A binder for the type II toxin-antitoxin system HicB family antitoxin of Lentilactobacillus hilgardii faces a mixed chemical problem. The site combines acidic helical surfaces, exposed aromatic and aliphatic side chains, and a loop with backbone available for hydrogen bonding. Covering the nonpolar parts is favorable, but any polar group buried along with them needs a new partner in place of water.

The target sequence: MMTYLYYALLTFNPEGQVEVTFPDLGFAAATFGNDVPDALHMAHDALEGYLLTSEDYNDKLPDTSDPRTIEHGKDQFLVPIEVNTTIAREREDEEKERLHLAKAVYKSKSPILTNPKDIEKYLSEDDNKNHPQ

The starting design, a 79-residue minibinder: STIIQFHLGPRQAPKADNIRMVATKAVREYGLSDNVRVSVEKSPDGSTAILTFVIRIDSEDDRRKVRYILRYVMRILRN

Structure prediction before any mutation:
């Protein structure tokens, strides 16, 4: 169980939102918020999810760059985001018990997955190799 | 292929275009543009939306990458 730190790059966009990227990570950690406080919350949450997935797969993570080397423009700024994955995992387990955001729509020969627990199960198992009907 | 749909209510429907945009960038970055399609369909008044992922997994590496993307989507939708 580890504590991680990565720098979030916050960008004000023309639509009035704040885009979040992590220069050391990929777009699967990117997110957005309606304003700076919301974007900071979303950045922490996105980094948590990315790190939990990385730990689940035992993926290698890049070193955190020196923030002085990270290029940014006048509409951008860097914020250090720290995550404790033990705390993040406990929080995610509680949320999974209460999470019901997706609904099913059958649309083809393949099953349509909308229940979050079923989606997680699909991703951790090779059920799609059995040609679900 | 597997179809995953998120039915977004009024609180989350405004996020649909942004989620599609970021998810599409992640799909491209992971080299999954031929494997994963992301689309959004909004109700006429914009109060609801359906975010659809059409997913073909050809390897365990593809599954791992898709899990990164879907975990990201599910976490955005819980907020």
């Amino acid at each position: 169980m580890m504590t991680y730190l990565y720098y979030a790059l916050l960008t004000f966009n023309p639509e009035g939102q704040v885009e979040v990227t992590f220069p050391d990570l990929g777009f699967a950690a990117a997110t957005f918020g309606n304003d700076v406080p919301d974007a900071l919350h979303m950045a922490h949450d996105a980094l948590e999810g990315y790190l939990l997935t990385s730990e689940d797969y035992n993926d290698k993570l890049p070193d955190t760059s020196d923030p002085r080397t990270i290029e940014h423009g006048k509409d951008q700024f860097l914020v250090p985001i720290e995550v404790n994955t033990t705390i993040a995992r406990e929080r995610e387990d509680e949320e999974k018990e209460r999470l019901h955001l997706a609904k099913a729509v059958y649309k083809s020969k393949s099953p349509i997955l909308t229940n979050p627990k079923d989606i997680e199960k699909y991703l951790s198992e090779d059920d799609n190799k059995n040609h679900p009907q | 292929s597997t179809i995953i749909q998120f039915h977004l209510g009024p609180r989350q429907a405004p996020k649909a275009d942004n989620i599609r945009m970021v998810a599409t960038k992640a799909v491209r970055e992971y080299g999954l543009s031929d494997n994963v399609r992301v689309s959004v369909e909004k109700s006429p008044d914009g109060s609801t939306a359906i975010l659809t992922f059409v997913i073909r997994i050809d390897s365990e590496d593809d599954r791992r990458k898709v899990r990164y993307i879907l975990r990201y989507v599910m976490r955005i939708l819980r907020n």

The binder meets the target mainly through its first strand and two helices. All structures and outcomes here are computed rather than measured, with each effect drawn from a comparison of predicted interfaces. Each mutant is judged against the parent sequence, meaning the best design up to that point.

## Mutant 1: R75→M/I76→A

Both replacements lie in binder helix 2. R75 forms salt bridges with target D45, E48 and E92, while I76 rests against target F32 and M42. With R75→M/I76→A, the binder is predicted to hold the target far less firmly.

No reliable bound arrangement emerges. Removing a positive charge from an acidic cluster and shrinking a hydrophobic contact could each be costly. The parent sequence stays.

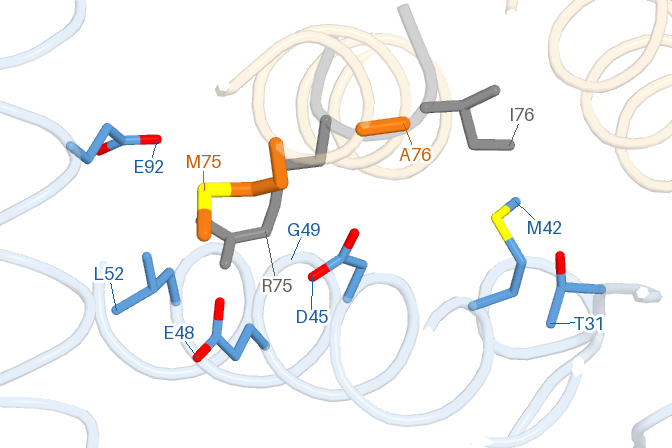
R75→M/I76→A near target M42, D45, E48 and E92, with old side chains in gray, new ones in orange and target residues in blue. In every panel, a dashed line is a polar contact in that particular model; the text goes by what most predictions agree on, which may be fewer bonds.

## Mutant 2: I19→L/E60→Q

Binder I19, in helix 1, lies against target F32; E60, in helix 2, has no consistent partner. For binding to the target, I19→L/E60→Q is predicted to be strongly detrimental.

L19 only grazes target F32, Q60 stays unengaged, and binder V22 loses target A30. Leucine branches farther from the backbone than isoleucine and may fit this patch poorly, although the charge change could also matter. Neither replacement is kept.

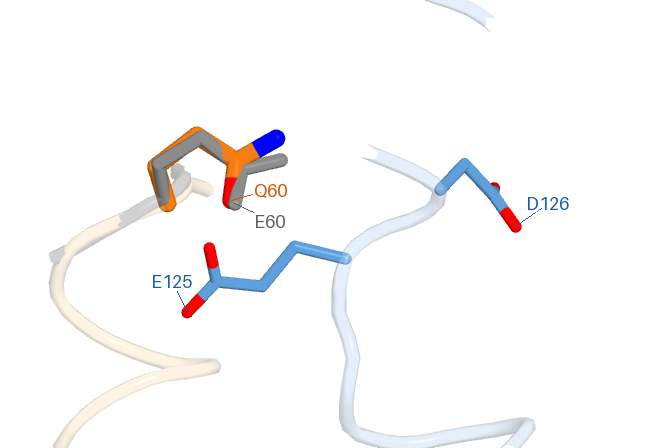
E60→Q, shown with target E125 and D126.

## Mutant 3: I57→T/N79→D

Binder loop residue I57 touches target Y122, and the terminal N79 hydrogen-bonds to target H41 and D45. In the prediction, the I57→T/N79→D mutant looks like a much worse binder than the parent sequence.

The complex cannot be modelled with confidence. Aspartate would plausibly repel target D45, and threonine offers the tyrosine less nonpolar surface. Both are discarded.

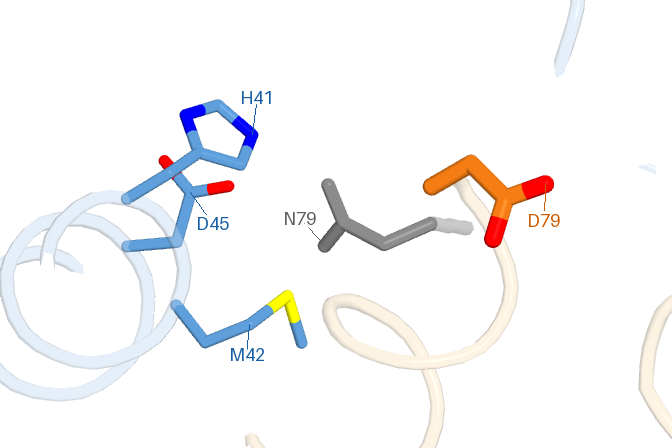
N79→D, shown with target H41, M42 and D45.

## Mutant 4: Y68→K/I76→R

In helix 2, Y68 lies across target Y50, T53 and S54, hydrogen-bonding to D59 and the S54 backbone. Binder I76 covers target F32 and M42. On making Y68→K/I76→R, predicted binding goes down.

The binder shifts, pairing K68 with target D59 and R76 with target D45. These salt bridges apparently fail to repay the lost packing, a reminder that an acidic surface need not reward positive charge everywhere. The parent sequence stands.

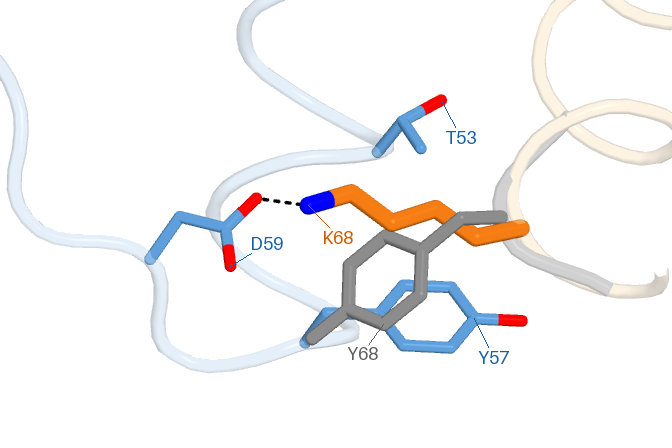
Y68→K near target T53, Y57 and D59, with the old binder superimposed on the new pose.

## Mutant 5: A26→F/V66→F

A26, in helix 1, sits against target F27 and A28, while V66, in helix 2, just brushes target L123. Versus the parent sequence, A26→F/V66→F is predicted to bind far worse.

F26 additionally reaches target A30, but binder K15 and I19 lose target F32, and F66 finds no stable partner. The added bulk may disturb the seating of helix 1. The pair is dropped.

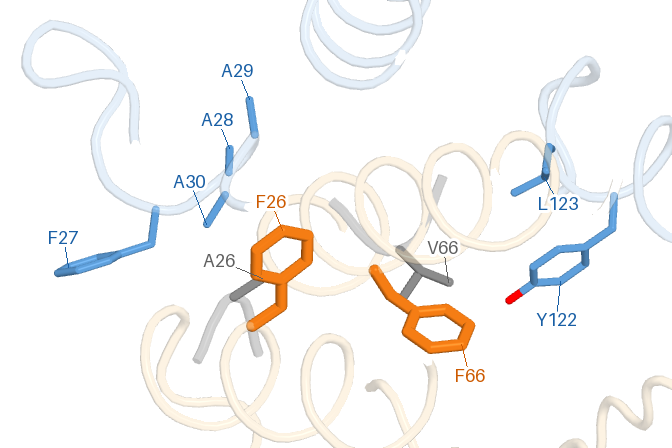
A26→F/V66→F, shown with target F27, A28, A30, Y122 and L123.

## Mutant 6: N18→V/Y30→L

In helix 1, N18 hydrogen-bonds to target Q17 and touches F32, while binder Y30 meets target A28. With N18→V/Y30→L, the modelled binder holds the target much less firmly.

V18 still touches target F32, but its side chain cannot hydrogen-bond, and L30 makes no lasting contact. Either loss could loosen the helix, and neither replacement is retained.

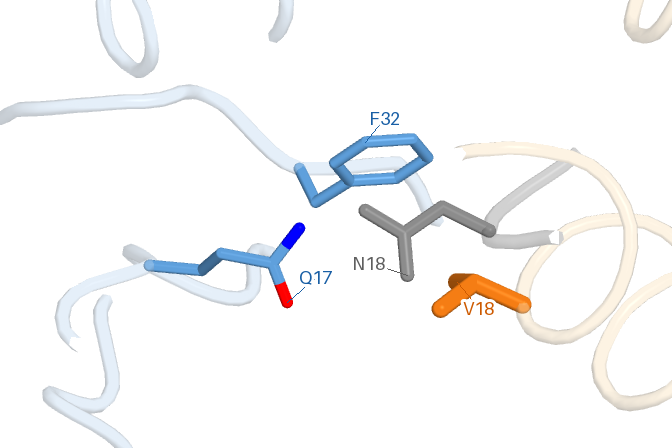
N18→V, shown with target Q17 and F32.

## Mutant 7: R63→E/R78→K

These arginines lie near opposite ends of helix 2. R63 hydrogen-bonds to the backbone of target Y122 and E125, and R78 pairs with target D45. For predicted binding, R63→E/R78→K is roughly neutral.

E63 gives up those hydrogen bonds and sits near the like charge of target D118, while K78 bridges target D45 and E95. Both positions may be tolerant, or a gain may offset a loss. The parent sequence is unchanged.

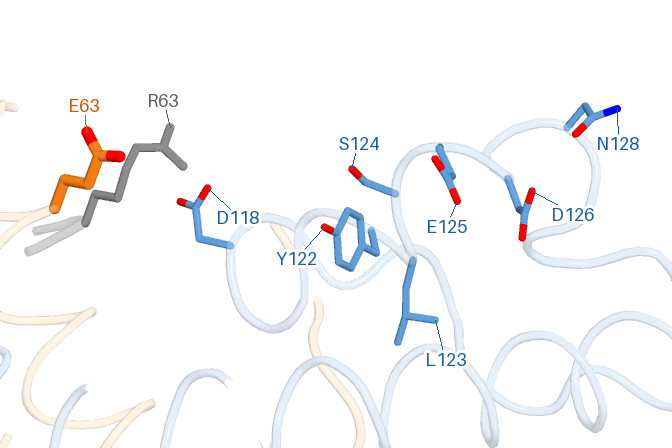
R63→E, shown with target D118, Y122, L123 and E125.

## Mutant 8: R67→Y/R75→K

R67, in helix 2, forms salt bridges with target D56 and E120 and leans on Y57 and L123. Binder R75 occupies the acidic cluster. The R67→Y/R75→K mutant looks, by computation, like a far worse binder than the parent sequence.

Y67 contacts target T53, Y57 and L123 without salt bridges. K75 still pairs with target E48 and E92 but loses its polar bonds to D45. Lysine may be unable to span the cluster as arginine's broad guanidinium does, though its effect is not isolated here. Both are set aside.

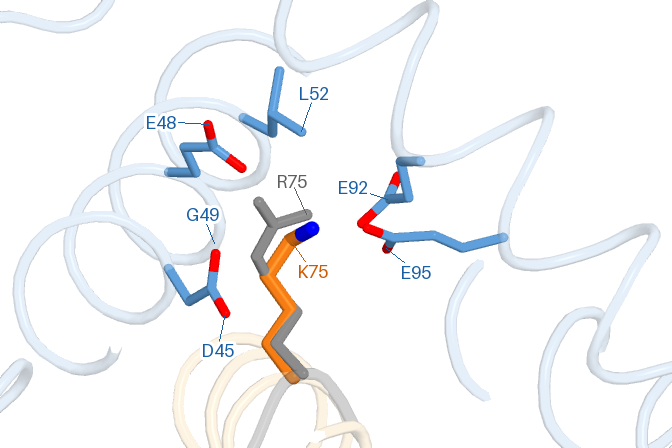
R75→K, shown with target D45, E48, G49 and E92.

## Mutant 9: Y68→N/I76→L

Binder Y68 covers the target helix around T53, and I76 contacts target F32 and M42. Under Y68→N/I76→L, expected binding falls steeply.

The binder has no dependable placement, so there are no new contacts to interpret. Asparagine is probably too small to stand in for the ring, and leucine's different shape may add to the cost. The parent sequence remains.

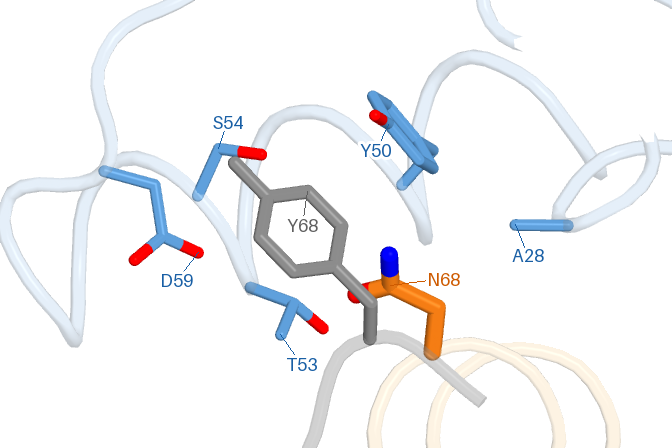
Y68→N, shown with target Y50, T53, S54 and D59.

## Mutant 10: Q5→D/Y68→T

Q5, in strand 1, touches target I112 and pairs backbone to backbone with L113. Binder Y68 reaches from target Y50 to D59. Relative to the parent sequence, Q5→D/Y68→T is computed to bind much worse.

D5 only skims the target loop, and T68 scarcely reaches target T53. Binder R67 also loses its salt bridge to target D56. Aspartate is a poor strand former and threonine is short, so both regions may suffer. Neither goes forward.

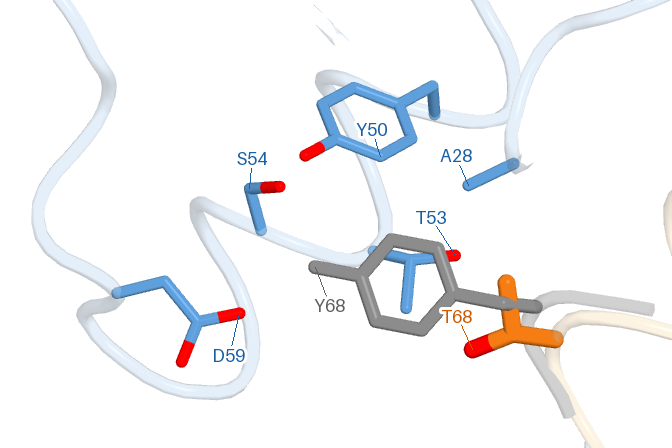
Y68→T, shown with target Y50, T53, S54 and D59.

## Mutant 11: Y68→I/L77→W

Y68 supplies packing and hydrogen bonds around target S54, whereas L77, also in helix 2, has no regular target contact. With Y68→I/L77→W, the binder is expected to grip the target far less firmly.

No trustworthy complex results. Hydrophobicity alone may be insufficient at position 68, or the bulky tryptophan may disturb the binder itself. The mutant is rejected.

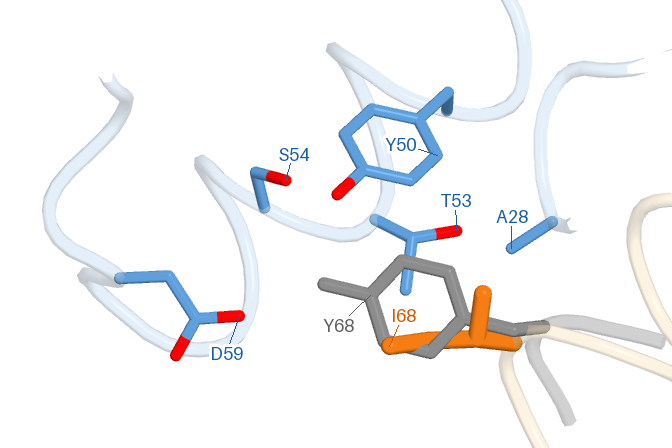
Y68→I, shown with target Y50, T53, S54 and D59.

## Mutant 12: Q5→E/R67→H

Binder Q5 lies along target I112 and L113. R67 pairs with target D56 and E120, with the target's positive K96 nearby. For binding to the target, Q5→E/R67→H is predicted to be strongly beneficial.

E5 preserves the strand contacts. H67 nestles against target T53, Y57 and L123 and hydrogen-bonds to Y57. A compact, mostly neutral ring may fit well while relieving repulsion from target K96. Tyrosine packed similarly in mutant 8, but lacked that hydrogen bond and came with R75→K. E5 may contribute too, and both replacements enter the parent sequence.

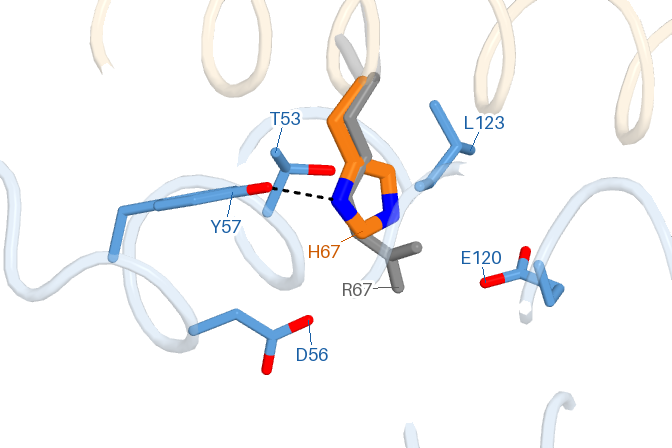
R67→H, shown with target T53, D56, Y57, E120 and L123.

## Mutant 13: K15→V/R75→K

K15, in helix 1, touches target F32, and binder R75 bridges target D45, E48 and E92. As modelled, the K15→V/R75→K mutant looks like a much poorer binder than the new parent sequence.

V15 keeps target F32, but K75 loses target D45, and nearby binder I76 and N79 lose some packing. The echo of mutant 8 suggests that arginine's reach matters, although the lysine again has a companion replacement. Neither is adopted.

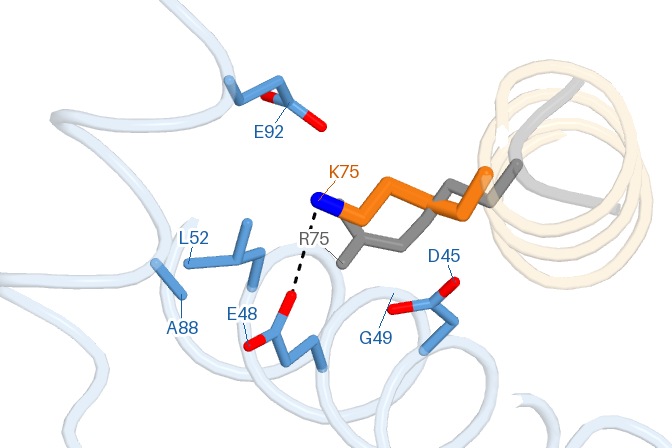
R75→K, shown with target D45, E48, G49 and E92.

## Mutant 14: D62→E/Y68→F

D62, in helix 2, has no steady partner. Binder Y68 still hydrogen-bonds to target D59 and the S54 backbone. Upon D62→E/Y68→F, computed binding goes down.

E62 remains unengaged, and F68 keeps the packing against target Y50, T53 and S54 without the hydrogen bonds. The missing hydroxyl is the likeliest cause, though an effect of E62 cannot be excluded. The parent sequence is retained.

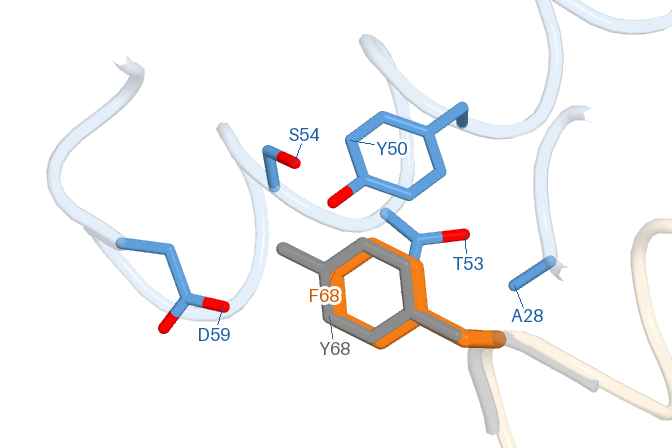
Y68→F, shown with target Y50, T53, S54 and D59.

## Mutant 15: V22→I/Y72→N

V22, in helix 1, touches target A30. Y72, in helix 2, lies on target A30 and T31 and hydrogen-bonds to the A30 backbone. Versus the parent sequence, V22→I/Y72→N is predicted to bind better.

I22 extends across target A30, T31 and F32, while N72 hydrogen-bonds to the backbone of target A28 and A30. Fuller nonpolar coverage and a small amide suited to exposed backbone may both help. The two replacements are carried forward together.

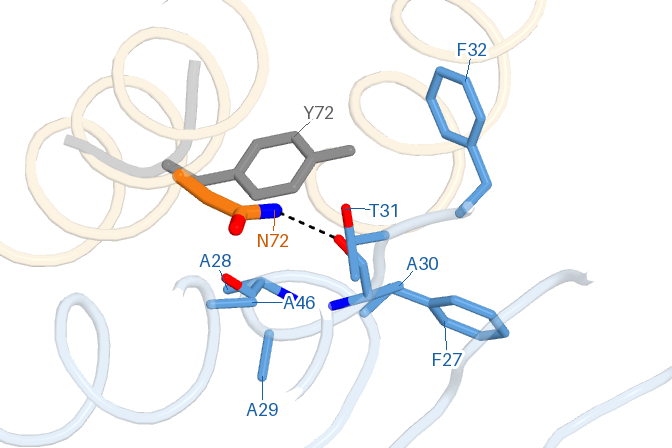
Y72→N, shown with target A28, A29, A30 and T31.

## Mutant 16: I4→L/R64→V

I4, in strand 1, contacts target L113, I119 and Y122. R64, in helix 2, rests on target Y57 and pairs with D59. With I4→L/R64→V, the binder is predicted to hold the target about as firmly.

L4 keeps target L113 and I119, and V64 keeps only target Y57. The lost salt bridge may be worth little, or new contacts, such as binder R78 with target E95, may compensate. The parent sequence stays.

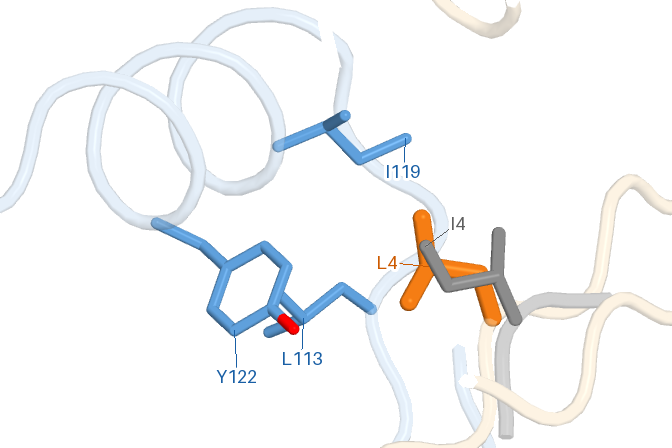
I4→L, shown with target L113, I119 and Y122.

## What the target wants

The best design overall carries Q5→E/V22→I/R67→H/Y72→N. Its interface is confidently modelled, and it is predicted to bind far better than the start.

Its sequence: STIIEFHLGPRQAPKADNIRMIATKAVREYGLSDNVRVSVEKSPDGSTAILTFVIRIDSEDDRRKVHYILRNVMRILRN

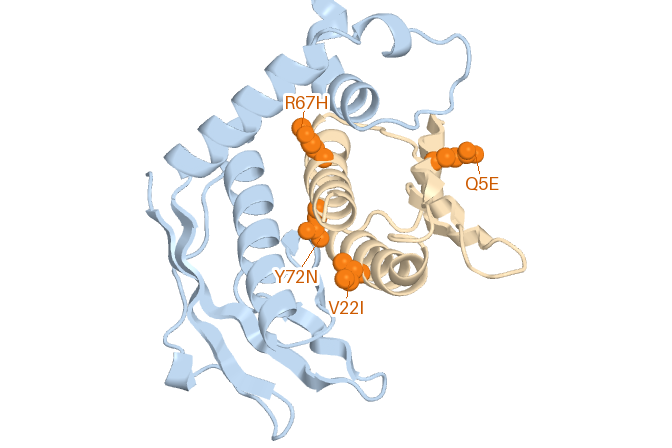
The whole final complex, with the target in pale blue, the binder in pale orange and side chains that differ from the start as orange spheres.

Because every mutant changes two positions, preferences at single positions are inferences. On binder helix 2, the predictions favor arginine at 75 for target D45, E48 and E92, and tyrosine at 68, with its ring on the target helix and a hydrogen bond to D59. They also favor histidine at 67 beside target Y57, asparagine at 72 for the target backbone, and isoleucine at 76 against target F32 and M42.

On helix 1, they favor isoleucines at 19 and 22 around target F32, a small residue at 26, and retention of N18 and Y30. Strand 1 fares best with its backbone paired to target L113, which glutamine or glutamate at 5 preserves. Binder positions 4, 63, 64 and 78 appear more forgiving.

The predictions disfavor replacing binder Y68 or R75, even with close chemical relatives. They also caution against aspartate at 5 or 79, added bulk at 26 and 66, and trading well-fitted packing for extra salt bridges.